Designing an antibody against a MoaD/ThiS family protein

The surface this antibody covers is a largely hydrophobic face of beta strands, bordered by helices that carry charged side chains and by the start of the C-terminal tail. It belongs to a MoaD/ThiS family protein from Myxococcia, and the binder is an antibody Fv. All structures and binding effects described here are computed predictions, not measurements.

The target sequence is: MAVFVVPPALEAELGQDVVRSDAPDVASLLAEVRLRLSVERQALLERGALLVNGRSIHRLRGLDTPLAPEDQVWLVFPAAGG

The starting binder is: VH: QVQLQESGPGLVKPSETLSLTCTVSGGSISSDFGYWGWIRQPPGKGLEWIGSIYYLGSTYYNPSLKSRVTISVDTSKNQFSLKMNSMTAADTAVYYCARKGQYAADGDYVGYPFNFDYWGQGTLVTVSS VL: QSALTQPPSVSGAPGQRVAISCTGSSATIGPENGVHWYQQLPRTAPKLLIYGNNQRPSGVPDRFSGSQSGTSASLVITGLQPEDEADYFCQSNTNFGRTAVFGTGTKVTVL

A model of the two together, with the target as the first chain:
């Protein structure tokens, strides 16, 4: 199963620190996660950057990036620098 | 610009509880994007991460300290706090509060998050023997 | 959880190059666990110097650079200046970014 690493902002609504899924790609994983969130928190899925195993999906296949077992999908937000 | 300032007593008796507060200014503690942390440094020694808190209450602690540490947040005061029980001489250190950012992008860079980008000035806490 | 290992000290003359290693494990440094670096001038708080292995925040001179390979990272200072005399710490994260690990620290002395 692939692993969605839950950011702090989504932890309360998902009730988990990771979500394991058989989703075949990033888009499918996000659709699964979106169904479990309030409308307010769904907006965060679009504000963040997505990484697969530490690499931006923009340097991969975007939302169509395939997921292998134990791939880690991260949702990260701007905070670096002043 | 975000600024952090530690406050609390500089002297604690052995076996008692340390209580420190970090006041955040120039930004909101109620950020969806990161953690608020405590780090300490014994005189002449290295940095030790104590723990971090997300403003809605999720906490994470250094396993070696977690049995005696509590971190809390007061969003109405834009503050977060450290309590550390059972202080000993080994706990004498400068205590820093810091922001642990959930980094996403900076120009073209997207990747490795969670650096400590803003630090307080630090406050020396001495445990009297 | 063990700290990241750094040499206790390195030294160089003005204008020289020094390198500081930061050694971890697959749990602390790797493709999903980048390394950040901090400079601590005497009697001051640490300051972010390098983040994400090799990125410089605004205001950090380009004589500071970083890299990561395998389970180790390196900070390089070229054109060493007297004001670079400080303590340097690496840092990474564990538990999906929820915990942090600092290096043991390196004192840089300018001869």
């Amino acid at each position: 199963m692939a692993v969605f690493v839950v950011p702090p902002a989504l932890e309360a609504e998902l009730g988990q620190d990771v979500v394991r899924s058989d989703a075949p790609d990033v888009a499918s994983l996000l659709a699964e996660v979106r169904l479990r969130l309030s409308v307010e928190r769904q907006a965060l899925l679009e504000r963040g950057a997505l990484l697969v195993n530490g690499r931006s999906i923009h340097r991969l296949r975007g939302l169509d990036t395939p997921l292998a077992p134990e791939d880690q999908v991260w949702l990260v937000f701007p905070a670096a620098g002043g | 610009q975000v600024q952090l300032q530690e406050s609390g007593p500089g002297l604690v008796k052995p076996s008692e509880t340390l209580s420190l507060t970090c006041t955040v200014s120039g930004g909101s503690i109620s950020s969806d994007f990161g953690y608020w942390g405590w780090i300490r440094q014994p005189p002449g020694k290295g940095l030790e991460w104590i723990g971090s808190i997300y403003y809605l209450g999720s906490t994470y602690y250094n396993p070696s300290l977690k049995s005696r540490v509590t971190i809390s947040v007061d969003t109405s005061k834009n503050q977060f706090s450290l309590k550390m029980n059972s202080m000993t001489a080994a706990d004498t250190a400068v205590y820093y509060c810091a922001r642990k950012g959930q980094y996403a992008a900076d120009g073209d860079y997207v990747g490795y998050p969670f650096n400590f980008d803003y630090w307080g000035q630090g406050t020396l806490v001495t445990v009297s023997s | 959880q063990s700290a990241l290992t750094q040499p206790p000290s390195v030294s160089g003359a003005p204008g020289q190059r020094v390198a500081i290693s930061c050694t971890g494990s697959s749990a602390t440094i790797g493709p999903e666990n980048g390394v950040h670096w901090y400079q601590q001038l005497p009697r001051t708080a640490p300051k972010l110097l390098i983040y994400g292995n090799n990125q410089r925040p605004s205001g950090v001179p380009d004589r500071f650079s970083g890299s990561q390979s395998g389970t180790s990272a390196s900070l390089v200072i070229t054109g060493l200046q007297p004001e670079d005399e400080a303590d340097y710490f690496c840092q990474s994260n564990t538990n999906f970014g929820r915990t942090a690990v600092f290096g043991t620290g390196t004192k840089v002395t300018v001869l």

Numbering runs sequentially along each chain, not by an antibody scheme. Binder residues are marked heavy or light, and unmarked residues belong to the target. Each mutant is built on and compared with the reference, the best design so far.

At the start, heavy CDR-H3 lies over W74, V76 and F77. Heavy Y35 and Y54 rest on P8, while heavy Y60 and light R98 engage E11.

How do heavy L56Q, heavy Q102T and light F96Y together affect the bound state? They are predicted to stabilise it, and this mutant becomes the reference. In CDR-L3, light Y96 keeps the phenylalanine's contacts with V5, V18 and Q72, adds V3, and hydrogen-bonds to R20. Tyrosine plausibly suits a greasy patch with a polar rim. Heavy T102 bonds to the F77 backbone but gives up the glutamine's packing and its bond to L75, while heavy Q56 only grazes R41. No one edit can take the credit.

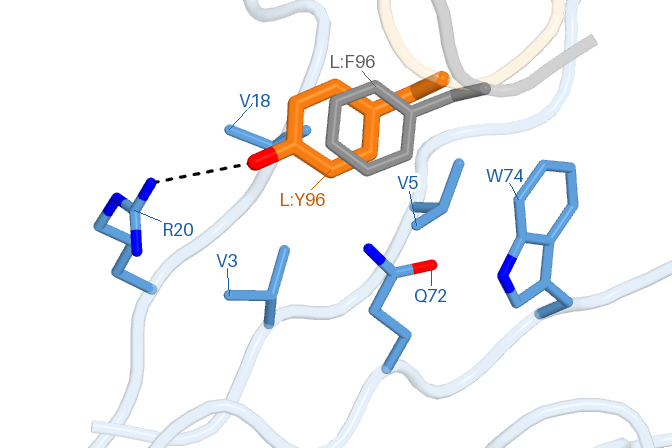
Light F96Y beside V3, V5, V18 and R20, with the old side chain gray, the new one orange and the target's residues blue. In every panel, a dashed line is a polar contact in that particular model; the text goes by what most predictions agree on, which may be fewer bonds.

What is the verdict on heavy F33Y with heavy P113F? Detrimental, by prediction. In the reference, heavy F33 in CDR-H1 lies against F77, and heavy P113 in CDR-H3 against W74 and V76. The mutant cannot be placed reliably on the target, so its contacts are unknown. Replacing a compact, rigid proline might disturb the loop, but either edit could be responsible.

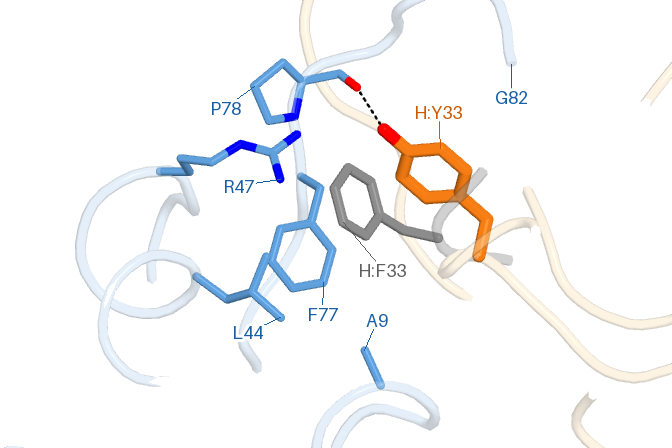
Heavy F33Y near A9, L44, R47 and F77.

How would you judge heavy Y55F, heavy R99K and light R98K? Unfavourable; predicted binding goes down. Light R98 pairs with E11 and hydrogen-bonds to the backbones of V6 and D17, whereas lysine makes only a salt bridge with D17. Heavy Y60 also loses a bond to D17, and the two heavy edits remove faint contacts with R41 and A80. The likeliest cost is arginine's broad guanidinium group, which can serve several acceptors at once.

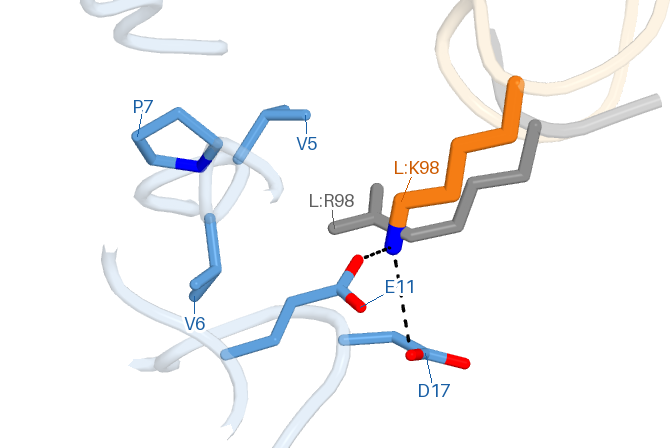
Light R98K near V6, E11 and D17.

Is binding better after heavy F33L and heavy Y35S? No, it is predicted to be far worse. Heavy F33 covers F77, and heavy Y35 sits on P8 while hydrogen-bonding to E11. With both rings gone, the model finds no dependable arrangement of the complex. CDR-H1 may need this aromatic bulk, though the two losses cannot be separated.

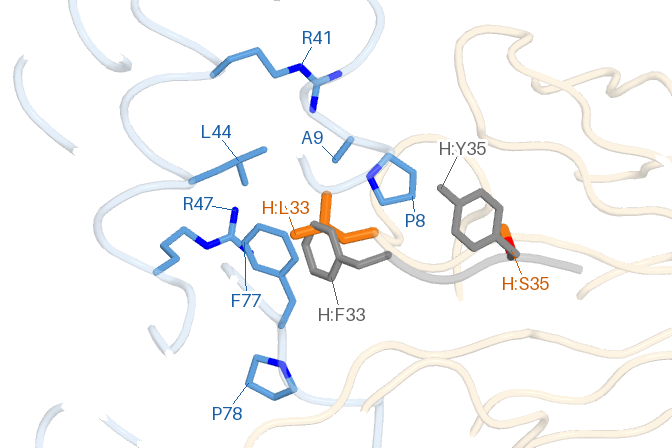
Heavy F33L and Y35S near P8, A9 and F77.

Is binding impaired by light E32N? Not at all; the prediction improves greatly, and this mutant becomes the reference. The glutamate in CDR-L1 simply leans on Q72. Asparagine keeps that contact and also meets N53, forming a hydrogen bond. A short, neutral amide that can both donate and accept such bonds seems to suit this polar edge better than a carboxylate.

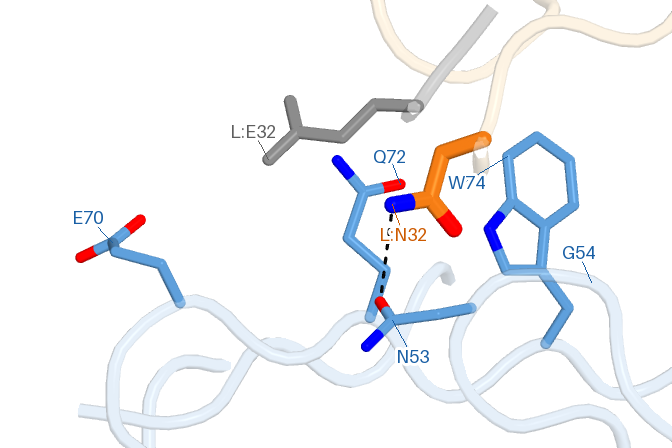
Light E32N near N53, G54 and Q72.

What do heavy Y103L and heavy V110S do to the bound state? They stabilise it in the model, and both pass into the reference. Within CDR-H3, heavy L103 touches G81 in the tail, where tyrosine lay on F77 and P78. Heavy S110 gives up the valine's packing on A49, L51 and V76 and merely brushes G54 and R59. Heavy F33 gains A9, L44 and R47, but heavy D32 loses A9 and its salt bridge with R41, and heavy Y35 its bond to E11. This mixed exchange does not readily explain the gain.

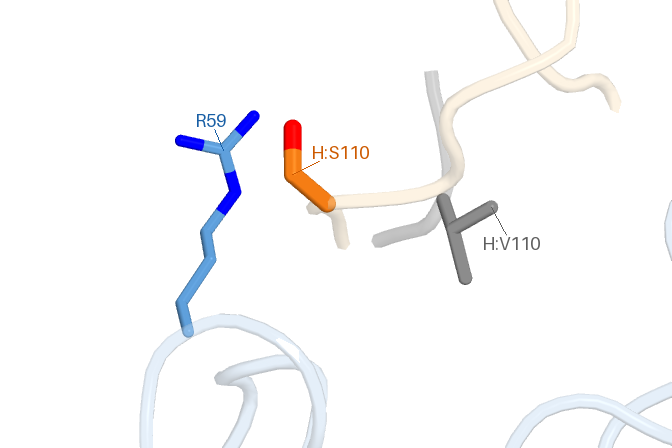
Heavy V110S near R59, with the old binder laid onto the new pose.

And the verdict on heavy K100E with heavy Y112W? The prediction is detrimental. Heavy W112 adds W74 to the tyrosine's contact with G54, while heavy residue 100 has no lasting target contact with either charge. Heavy D32 regains R41, but heavy F33 leaves A9 and L44, and heavy D108 loses a salt bridge with R59. Either the charge reversal or the larger ring could be reshaping CDR-H3.

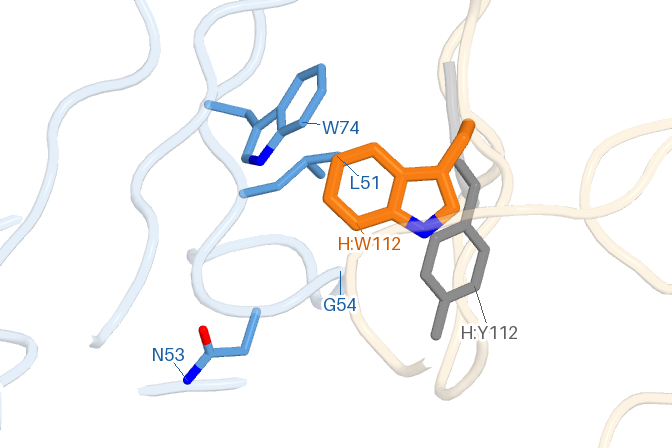
Heavy Y112W near L51, G54 and W74.

How would you rate heavy Y35T for binding the target? Strongly unfavourable; predicted binding falls steeply. Threonine still touches P8, but heavy S58 loses its hydrogen bond to E11 and heavy F33 again leaves A9 and L44. New contacts with R41 and A79 do not compensate. The tyrosine ring probably both covers the proline and supports neighbouring loops, which would also fit the earlier mutant with serine here.

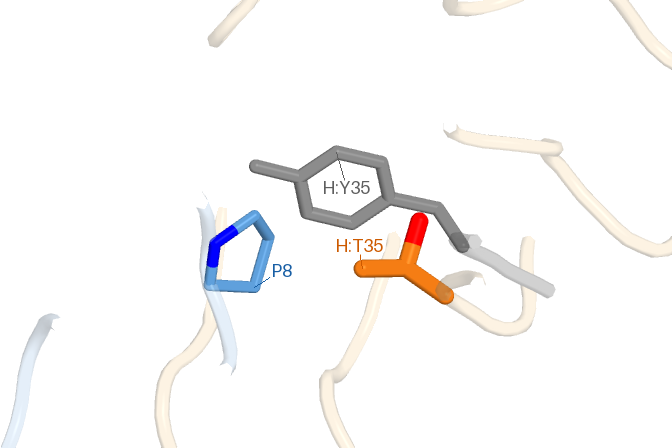
Heavy Y35T beside P8.

Is binding better with heavy K100E, heavy Y112W and light N95D combined? No, the model makes it far worse. Heavy W112 reaches N53, G54 and W74, but heavy A104 loses P78 and heavy F33 loses A9 and L44. Neither new acid holds a target contact. The drop exceeds that of the heavy pair alone, suggesting an indirect cost from light N95D in CDR-L3.

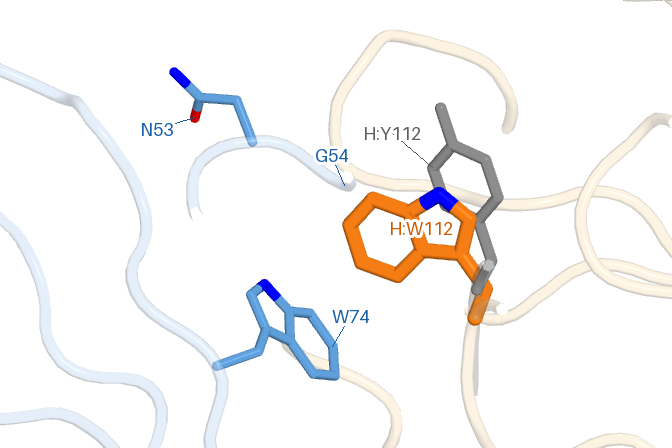
Heavy Y112W near N53, G54 and W74.

Do heavy Y112W, heavy F114Y and light N95D impair binding? Yes, they are predicted to. Heavy W112 again lies on N53, G54 and W74, while heavy Y114 keeps the phenylalanine's contact with W74 but not with P8. Heavy F33 loses R47. Light D95 stays off the target, yet light N32 loses its hold on N53, which may account for part of the decline.

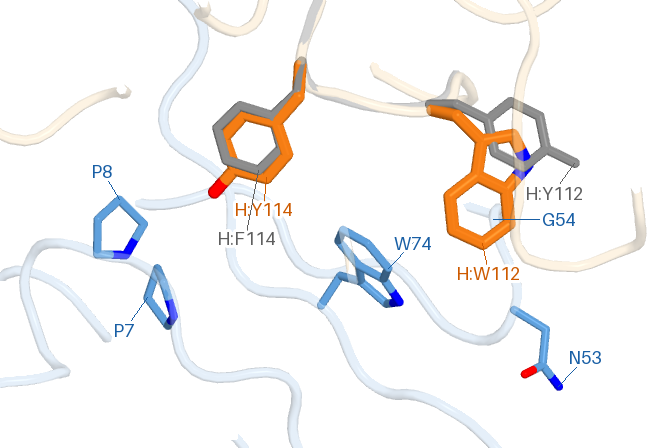
Heavy Y112W and F114Y near P8, N53, G54 and W74.

How does light P31H affect the bound state? The model destabilises it. The proline only skims N53 and G54. Histidine settles against N53, but neighbouring light N32 loses both its packing and its hydrogen bond there. The bigger ring appears to displace a better partner, and proline may also help shape CDR-L1.

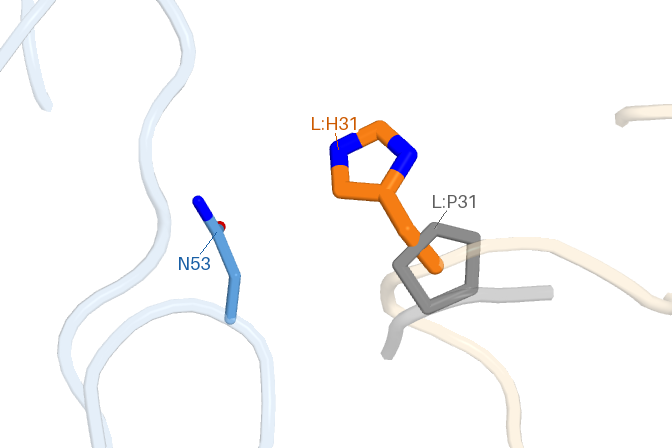
Light P31H beside N53.

What is the verdict on heavy F33Y with heavy T102G? Detrimental, as computed. Heavy Y33 keeps F77 and gains A79 but gives up A9, L44 and R47. Heavy T102 rests on V76 and P78 and pairs its backbone with A79, whereas glycine only grazes F77 and A79. Heavy A104 also loses P78. Glycine's flexibility may loosen the grip on the tail, though the added hydroxyl on heavy Y33 could contribute.

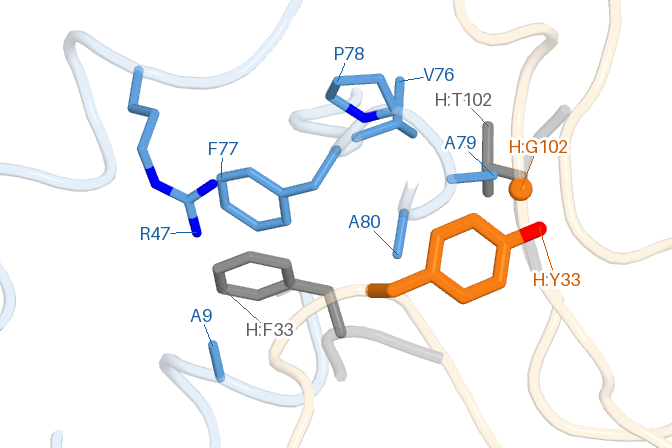
Heavy F33Y and T102G near A9, R47, V76, F77, P78 and A79.

How would you judge heavy F33H? Unfavourable; expected binding goes down. Of the phenylalanine's contacts with A9, L44, R47 and F77, histidine retains only F77. A smaller, more polar ring probably fits these mostly nonpolar surroundings less well.

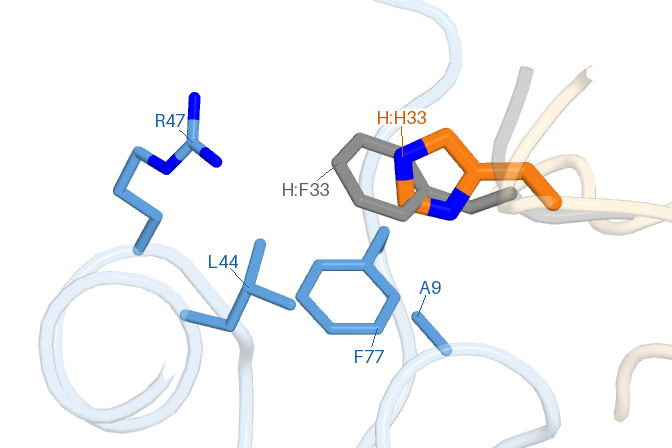
Heavy F33H near A9, L44, R47 and F77.

Is binding better after heavy Y112W and heavy F114Y? Yes, it is predicted to be, and this mutant becomes the reference. Heavy W112 now leaves G54 for the hydrophobic patch of L51, V76 and P78, a natural home for a broad indole ring. Heavy Y114 keeps W74 and trades P8 for V76. Heavy G107 gains a backbone hydrogen bond to R59, and heavy F33 shifts from A9, L44 and R47 to P78 and A79.

The same pair fared worse when light N95D accompanied it, so that aspartate appears costly even without touching the target. Whether tryptophan would help alone remains unknown.

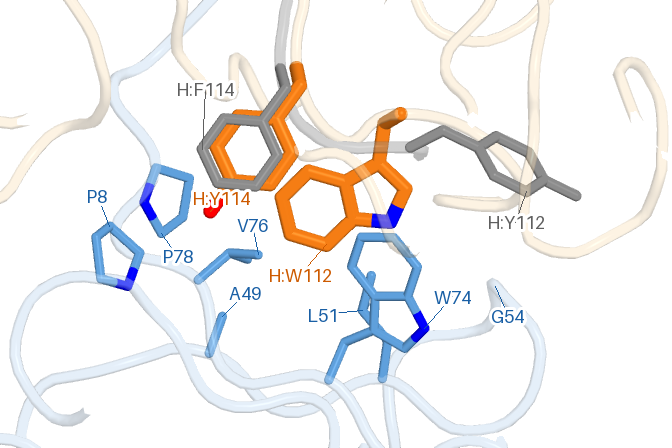
Heavy Y112W and F114Y near L51, W74, V76 and P78.

Is binding impaired by heavy T102E and light Y96F? Yes, severely, according to the prediction. Heavy E102 touches F77 but loses the threonine's packing on V76 and P78 and its backbone bond to A79. Light F96 keeps V5, V18 and Q72 but loses W74. Heavy F33 and L103 slip from their places on the tail. A charge beside nonpolar residues is a plausible cause, although the missing hydroxyl may share the blame.

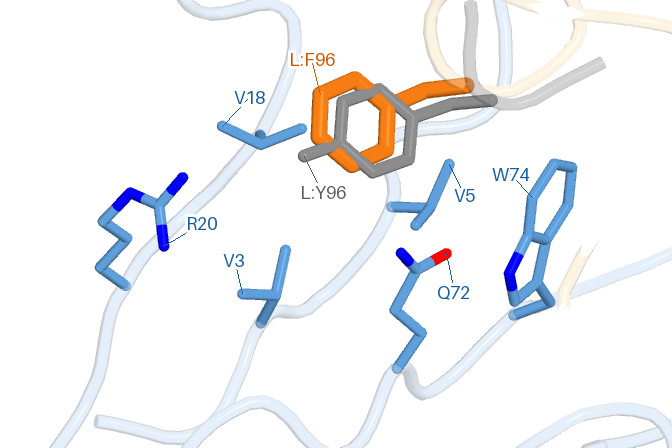
Light Y96F near V5, V18, Q72 and W74.

What does heavy Y54F do to the bound state? It is predicted to destabilise it. Both rings, in CDR-H2, lie on P8 and A9, so the local contacts offer no explanation. Farther away, heavy T102 loses V76, heavy L103 loses G81, and R59 exchanges heavy G107 for heavy D108. The hydroxyl may help position the binder indirectly.

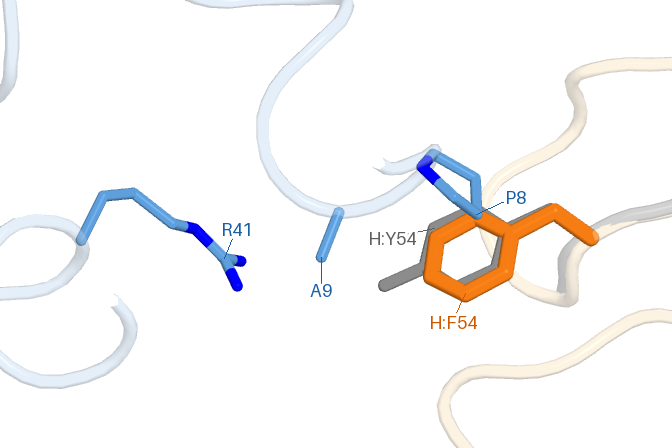
Heavy Y54F near P8, A9 and R41.

The best design overall is the reference established by heavy Y112W and F114Y. It also carries heavy L56Q, Q102T, Y103L and V110S, and light E32N and F96Y. It is predicted to bind far better than the start, with a confidently modelled interface.

Its sequence is: VH: QVQLQESGPGLVKPSETLSLTCTVSGGSISSDFGYWGWIRQPPGKGLEWIGSIYYQGSTYYNPSLKSRVTISVDTSKNQFSLKMNSMTAADTAVYYCARKGTLAADGDYSGWPYNFDYWGQGTLVTVSS VL: QSALTQPPSVSGAPGQRVAISCTGSSATIGPNNGVHWYQQLPRTAPKLLIYGNNQRPSGVPDRFSGSQSGTSASLVITGLQPEDEADYFCQSNTNYGRTAVFGTGTKVTVL

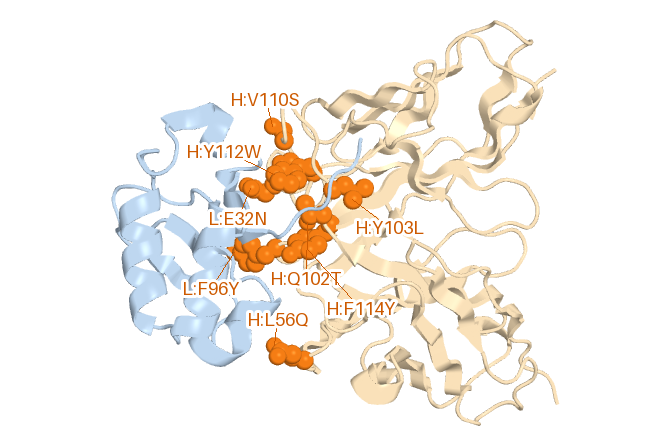
The whole final complex, with the target pale blue, the binder pale orange and side chains that differ from the start as orange spheres.

The predictions favour nonpolar cover for L51, W74, V76 and P78, supplied by heavy W112, P113 and Y114 with a compact, uncharged heavy T102. They favour tyrosines at heavy 35 and 54 over P8, phenylalanine at heavy 33, and tyrosine at light 96 over V5 and V18.

Around this core, the models favour well-matched polar partners: light R98 for E11 and the nearby backbone, heavy S58 and Y60 for E11, and neutral light N32 beside N53 and G54. The CDR-H3 backbone bonds to G54 and to A79 and G81 in the tail.

The predictions argue against shrinking the CDR-H1 rings, stripping the hydroxyl from heavy Y54, putting histidine at light 31 or adding an acid at light 95. Acids at heavy 100 and 102, glycine at heavy 102, phenylalanine at heavy 113 and lysine at light 98 also merit caution, though each appears only alongside other edits.